The target was a bleomycin resistance protein from Micromonosporaceae.

Target sequence: MSERSFSPVIPFLRYQDPTAAVDWLVNAFGLERFDVTEVDGEVVHAELSWGNATIQLGGGGPNDSLGMVSPRELPATSGGVYICVGDAADVDKHYQRSVQAGAKLVYELHDTSYGSRDYGVYDLEGHVWSFGSYLPREASA

Starting nanobody, numbered sequentially along the chain: EVQLVESGGGLVQAGESLRLSCAASGSISGLVVAGWYRQPPGKQREGVAAILHFDDIYYAESVKGRFAISKANAKNTVYLQMNSLRPEDTAVYYCKVTRNGKKYWGQGTQVTVSS

The two are predicted to dock like this:
Amino acid sequence: MSERSFSPVIPFLRYQDPTAAVDWLVNAFGLERFDVTEVDGEVVHAELSWGNATIQLGGGGPNDSLGMVSPRELPATSGGVYICVGDAADVDKHYQRSVQAGAKLVYELHDTSYGSRDYGVYDLEGHVWSFGSYLPREASA
Amino acid sequence: EVQLVESGGGLVQAGESLRLSCAASGSISGLVVAGWYRQPPGKQREGVAAILHFDDIYYAESVKGRFAISKANAKNTVYLQMNSLRPEDTAVYYCKVTRNGKKYWGQGTQVTVSS
């Protein structure tokens, strides 16, 4: 019996406005709040979930010991997050949700050559996200 | 099973100091994100101080310069040093720790500051 009921890989992202980012990511992408740390009513650290996976986020800039900043302060980003959201119909629904929330496309919803449905968007501050039906390994039973 | 044991609260006069401690028991060996929260009489719980990954520290403006959060990793203990206490600091103080996808809260310790 594994004690790890959650994915051990945890992306962490930085935002100029992490309070707004939490709300936007929940609304646009359907992520769920697991834990939110606020000081003076502003988010300083948040953990959002998708199934057994967790994504961490917080503010960047001068108070960030890793020197990370939002993509708003960069000419480009070199990272991205991919989420398998289910089957092709689930991807289509997720796509409509993201577009209705105002996500800007990186690339259009399409069928890949390997039988997956897929699309990519920027979030509110320019982080790149991809959503699809591709699952690189079968989930543990 | 992990428990957080808070101590160090009490009744003090304005201008005095208190040091709160929050010790984790059981199998938890390190702290990832820790914070102190307080609930003043008749009000909602509010975040006062947090220490995050890589020791980034945040304070509520009302306590900045007066309160100091720290941790002793070898003891799995988080501290809140509270100096120059004011009657407005009167509250139940709670410790919260998040580690590996689990959240733990202390039972709370009363701090009362008389004028």

All structures and binding outcomes described here were predicted by computation, and none was measured.

The first variant carried F54I/D56L/I57V/G101A. In the starting nanobody, Phe54 lay against the target's Leu66, Asp56 hydrogen-bonded to its Ser65, and Ile57 and Gly101 made only glancing contact. Computed binding fell sharply, and no reliable bound arrangement emerged. Removing the Asp56 hydrogen bonds may have contributed, but the edits could not be separated.

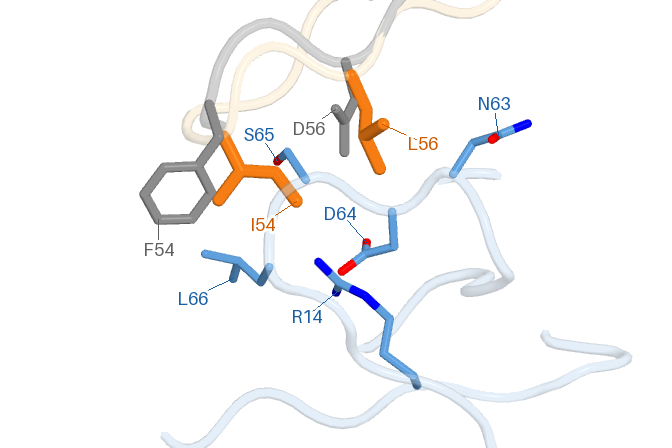
D56L and F54I near the target's Asp64, Ser65 and Leu66, with old side chains gray, new ones orange and target residues blue. Throughout, dashed lines are the polar contacts of just the one model drawn; the text goes by what most predictions agree on, which may be fewer bonds.

Y58F removed the hydroxyl from a CDR2 tyrosine that touched the target's Val39, Val44 and Asn63. Computed binding was essentially unchanged, and the starting design remained the baseline. Phenylalanine kept only the Val44 contact, suggesting that the hydroxyl added little.

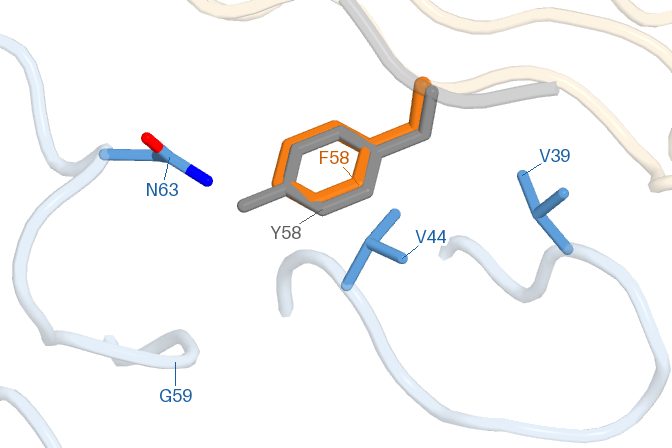
Y58F beside the target's Val39, Val44 and Asn63.

G101R replaced a CDR3 glycine that just grazed the target's Phe6 and Phe34. The variant was expected to be a stronger binder and became the baseline. Arginine packed against both rings and hydrogen-bonded to the target's Thr54 and the backbone of its Gly51 and Ala53. Its long stem and polar tip appeared to suit a site with aromatic faces beside hydrogen-bond acceptors.

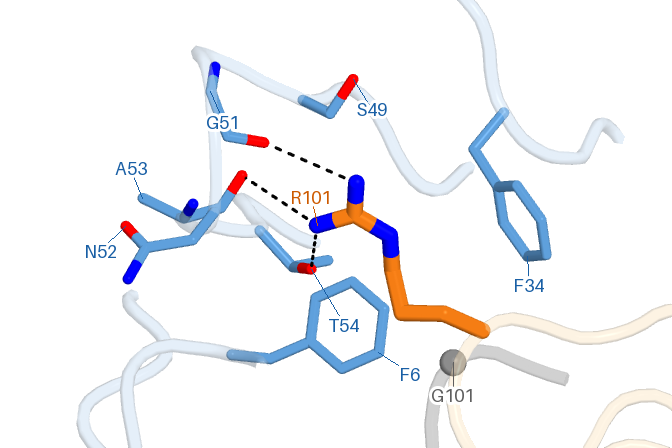
G101R among the target's Phe6, Phe34, Gly51, Ala53 and Thr54.

F54T shrank the CDR2 side chain resting on the target's Leu66. Computed binding held level, so the edit was set aside. Threonine still reached Leu66, which implied that this contact did not require a large ring.

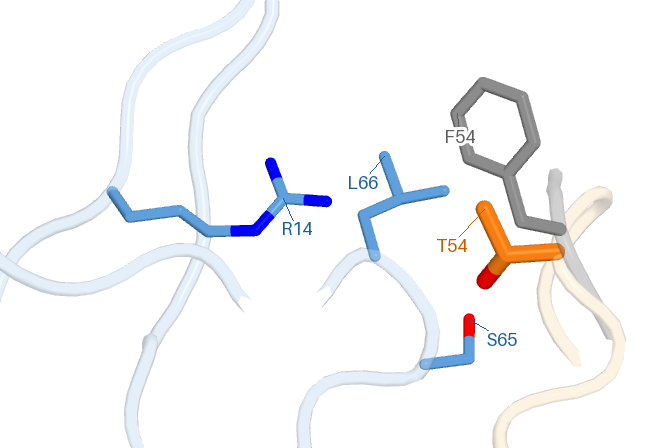
F54T next to the target's Ser65 and Leu66.

The same edit returned in V32S/F54T/T98V/K102R. Val32, in CDR1, had no stable partner, and Phe54 touched the target's Leu66. In CDR3, Thr98 packed against the target's Phe34 and Asp35 and hydrogen-bonded to the latter, while Lys102 brushed Phe34. Computed binding went up, and all four edits entered the baseline. Ser32 formed a hydrogen bond to the target's Glu47, the backbone of the binder's Thr54 bonded to Ser65, and the unedited Lys96 gained a bond to Thr37. Val98 kept only the packing on Asp35, and Arg102 stayed peripheral. The added polar contacts plausibly helped, although no single edit could be credited.

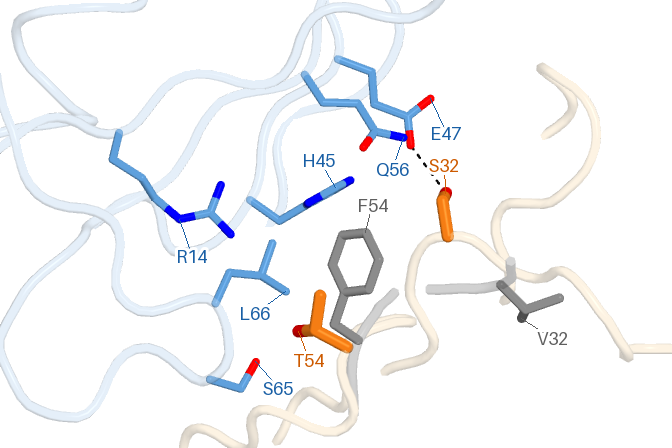
F54T and V32S with the target's His45, Glu47, Ser65 and Leu66.

In I57T/Y58F/K103R, the outgoing Ile57 had no lasting contact and Tyr58 touched the target's Val44. Lys103, in CDR3, lay against the target's Phe34 and Asp35 and bonded to the Phe34 backbone. This combination was expected to bind more strongly and was carried forward. Arg103 retained the backbone bond and added a salt bridge to Asp35, while Thr57 and Phe58 found no new partners and the binder's Thr54 lost its bond to Ser65. The salt bridge was the likeliest source of the gain, since arginine's broad charged group can engage several acceptors at once.

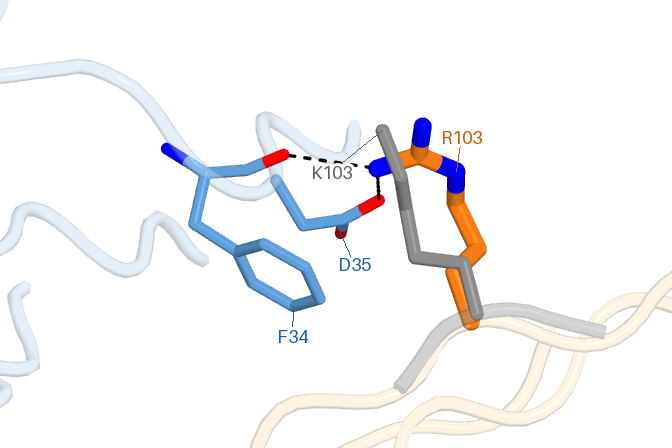
K103R at the target's Phe34 and Asp35.

F58L/K96Y/R103K altered the ring on the target's Val44 and both CDR3 residues that formed salt bridges with its Asp35. Computed binding dropped steeply. Leu58 still touched Val44, and Lys103 kept a salt bridge while its backbone partner shifted from Phe34 to Val36. Tyr96, however, scarcely reached Thr37 and could not pair with Asp35. That lost charge was probably part of the cost.

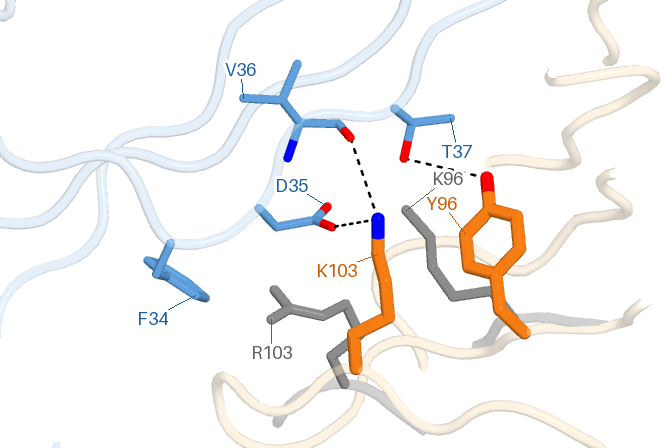
R103K and K96Y along the target's Phe34, Asp35, Val36 and Thr37.

T54G/F58Y/R103T changed the binder's contacts with the target's Leu66, Val44 and the Phe34–Asp35 pair, respectively. The result was expected to be a weaker binder. Gly54 left Leu66 uncovered, Tyr58 stayed on Val44, and Thr103 offered Asp35 only a hydrogen bond. Because tyrosine and phenylalanine had performed alike at position 58, the two shortened side chains were the more likely causes.

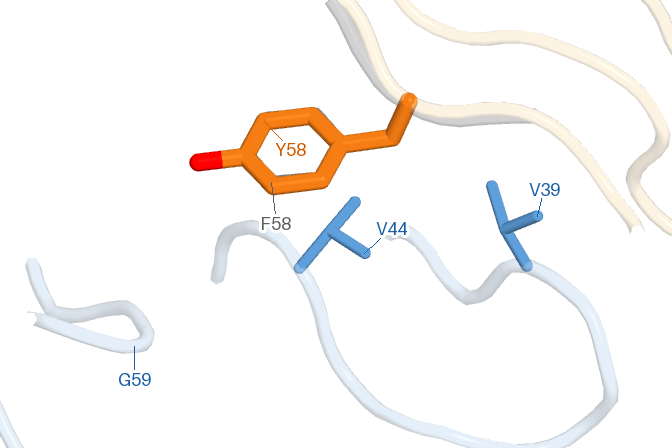
F58Y near the target's Val39 and Val44.

V33T/N100M/R101Y replaced a CDR1 valine lying on the target's Thr37 and His45, a CDR3 asparagine skimming its Phe6, and the arginine spanning Phe6 and Phe34. Computed binding went down by a large margin. Thr33 kept only His45, and Met100 had no consistent partner. Tyr101 packed on the target's Phe6 and Thr54 and bonded to the Ser7 backbone, but lost Phe34 and the arginine's hydrogen bonds, which may explain part of the decline.

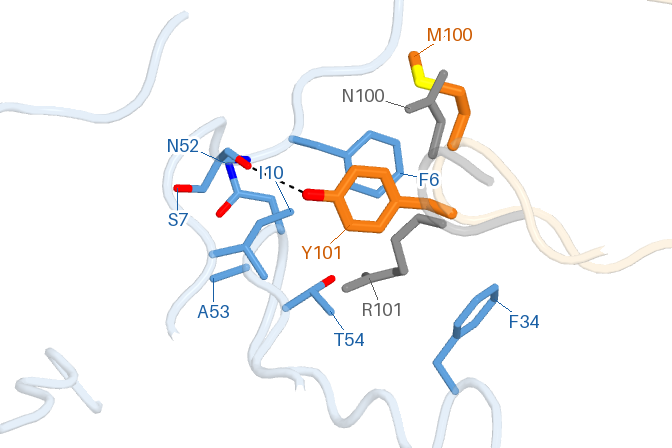
R101Y and N100M near the target's Phe6, Ser7, Phe34 and Thr54.

R103P stood alone, replacing the arginine that held the target's Asp35 and Phe34 backbone. The variant was expected to be a much weaker binder. Proline made no stable contact, and the binder's Lys96 lost its bond to Thr37. Proline lacks both a charge and a backbone NH, so it may have disturbed the shape of CDR3 as well as removing the salt bridge.

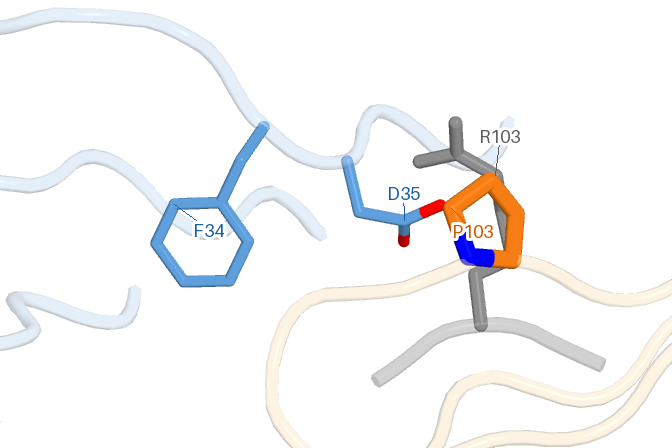
R103P opposite the target's Phe34 and Asp35.

G30N/T54N/R101G involved a CDR1 glycine without a steady partner, the threonine on the target's Leu66, and the arginine across its Phe6 and Phe34. Computed binding decreased. Asn30 engaged nothing, and Asn54 traded Leu66 for a bond to Ser65, on which the binder's Asp56 loosened its hold. Gly101 gave up nearly all the arginine's contacts, consistent with undoing the earlier gain from G101R.

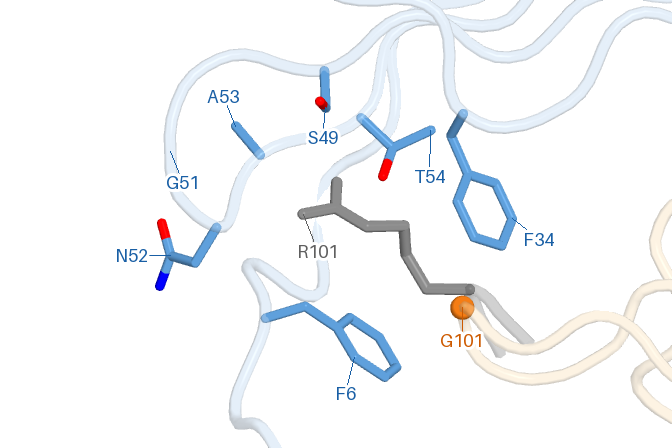
R101G with the target's Phe6, Phe34, Gly51, Ala53 and Thr54.

L52N/T54D/V98I/R101L edited residues that packed, in order, on the target's His45, Leu66, Asp35 and the Phe6–Phe34 pair. A far weaker binder was predicted. Asn52 lost His45, and Asp54 bonded to Ser65 but sat near the like-charged Asp64. Ile98 stayed on Asp35, whereas Leu101 packed on the target's Phe6, Ile10 and Thr54 without any hydrogen bond. The binder's Ser32 also let go of Glu47. With so many losses, no one cause could be singled out.

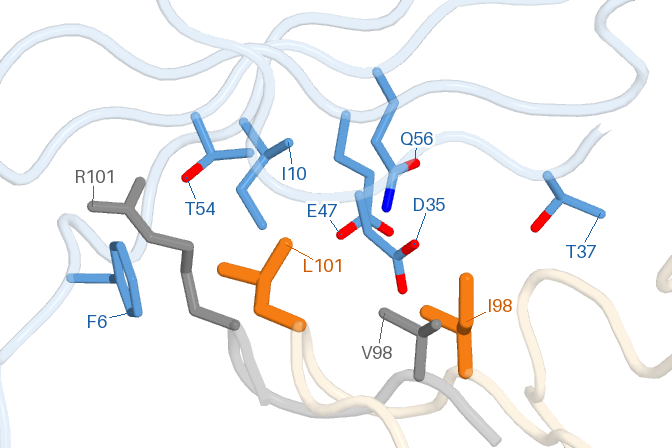
R101L and V98I with the target's Phe6, Ile10, Asp35 and Thr54.

A50L enlarged a CDR2 alanine that lightly touched the target's Thr37, Val39 and Val44. Computed binding went down markedly. Leucine did pack against Thr37 and Val39, but the binder's Val33 and Lys96 lost their contacts with Thr37, and Val98 left Asp35. The extra bulk apparently pushed its neighbours off this target strand.

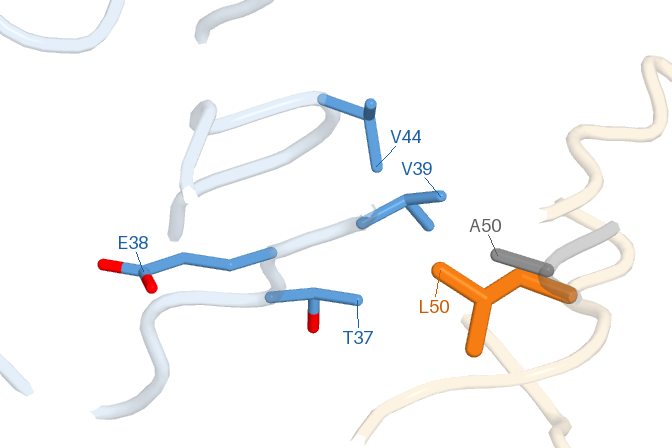
A50L facing the target's Thr37, Val39 and Val44.

S32L replaced the CDR1 serine that hydrogen-bonded to the target's Glu47. This variant was expected to bind far more weakly. Leucine pressed against His45 and Glu47, probably covering a carboxylate without supplying a polar partner. The smaller valine had been tolerated in earlier baselines, so crowding may also have mattered.

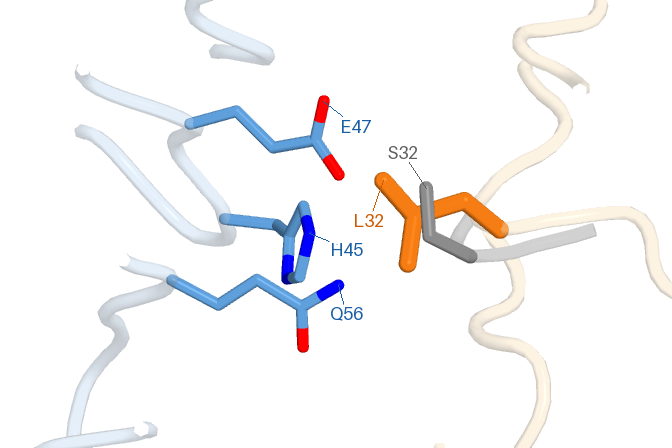
S32L beside the target's His45 and Glu47.

V33S/A50Q/K96H changed three residues around the target's Thr37: Val33 packed on it and on His45, Ala50 grazed it, and Lys96 bonded to it while pairing with Asp35. Computed binding fell a long way. Ser33 bonded to Asp35 and Thr37, and Gln50 packed on Thr37 and bonded to the Glu38 backbone. Yet His96 formed no salt bridge, and CDR2 lost contacts with the target's Ser65 and Leu66. The new hydrogen bonds seemingly could not offset the lost charge and the added bulk at position 50.

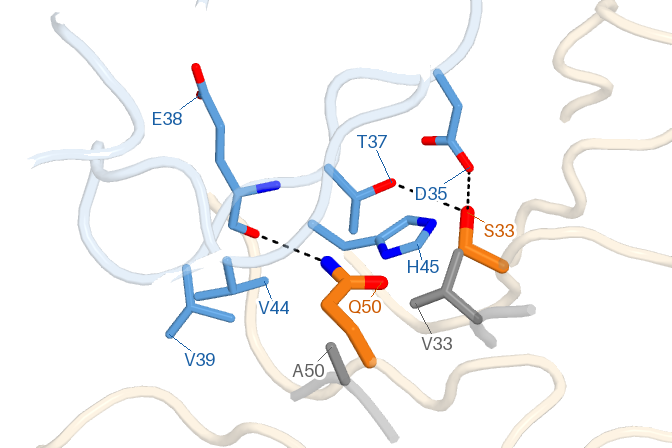
V33S and A50Q near the target's Asp35, Thr37, Glu38 and His45.

N100G removed a CDR3 side chain that only skimmed the target's Phe6. Computed binding stayed about the same, and the baseline was retained. Glycine was equally marginal, suggesting that the asparagine contributed little.

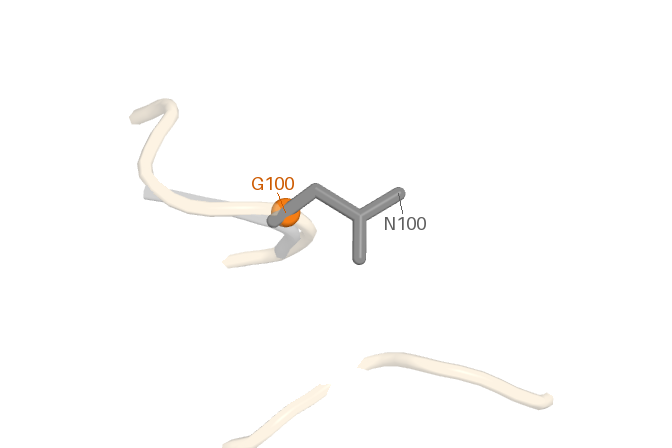
N100G, with no target residue close enough to be drawn.

K96P replaced the lysine linking the target's Asp35 and Thr37. The variant was expected to be a weaker binder. Proline made no persistent contact, and the binder's Arg103 exchanged its Phe34 backbone bond for one to Thr37. This single edit supported a role for the lysine's charge, although proline could also have altered the backbone.

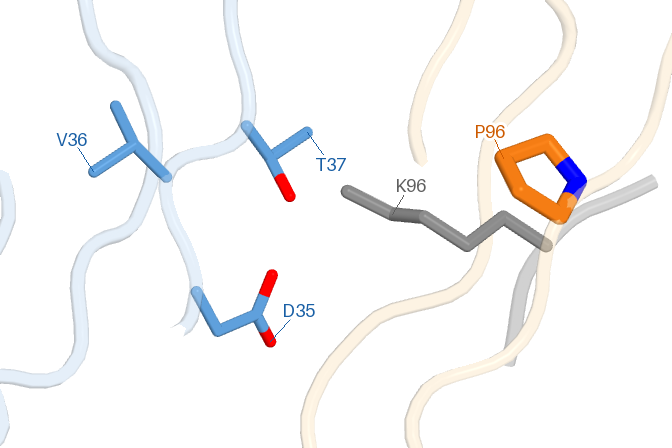
K96P near the target's Asp35, Val36 and Thr37.

The best design was therefore the baseline carrying V32S/F54T/I57T/Y58F/T98V/G101R/K102R/K103R. Its interface was modelled with confidence, and it was expected to be a much stronger binder than the starting nanobody.

Final sequence: EVQLVESGGGLVQAGESLRLSCAASGSISGLSVAGWYRQPPGKQREGVAAILHTDDTFYAESVKGRFAISKANAKNTVYLQMNSLRPEDTAVYYCKVVRNRRRYWGQGTQVTVSS

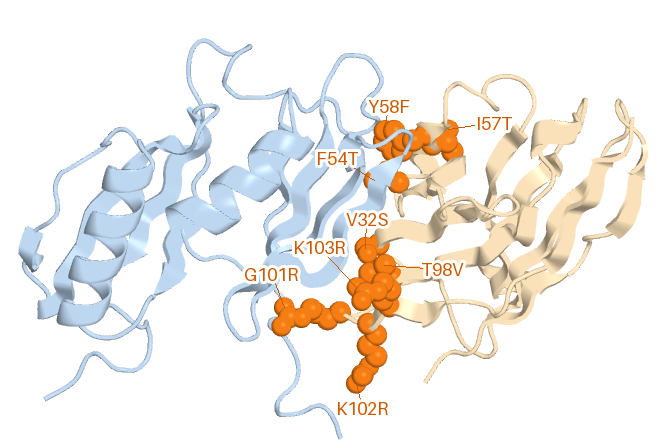
The final complex, with the target pale blue, the binder pale orange and side chains differing from the start shown as orange spheres.

Overall, the predictions favored long, positively charged CDR3 side chains against this target. Lys96 and Arg103 paired with its Asp35 and bonded along the same strand, while Arg101 combined packing on its Phe6 and Phe34 with hydrogen bonds around Gly51 to Thr54. Elsewhere they favored a small polar residue at binder position 32, facing Glu47, and a small one at position 50. The best design also kept the nonpolar Val33 and Leu52 on the target's His45, Asp56 bonded to its Ser65, and the framework Glu61 backbone bonded to its Asp40, though none of these was tested alone. There was more latitude at position 54, where threonine or phenylalanine covered Leu66, at 58, where either tyrosine or phenylalanine covered Val44, and at 100. The predictions argued against bulk at 32 or 50, against proline at 96 or 103, and against giving up the positive side chains at 96, 101 and 103, even where a replacement made new contacts of its own.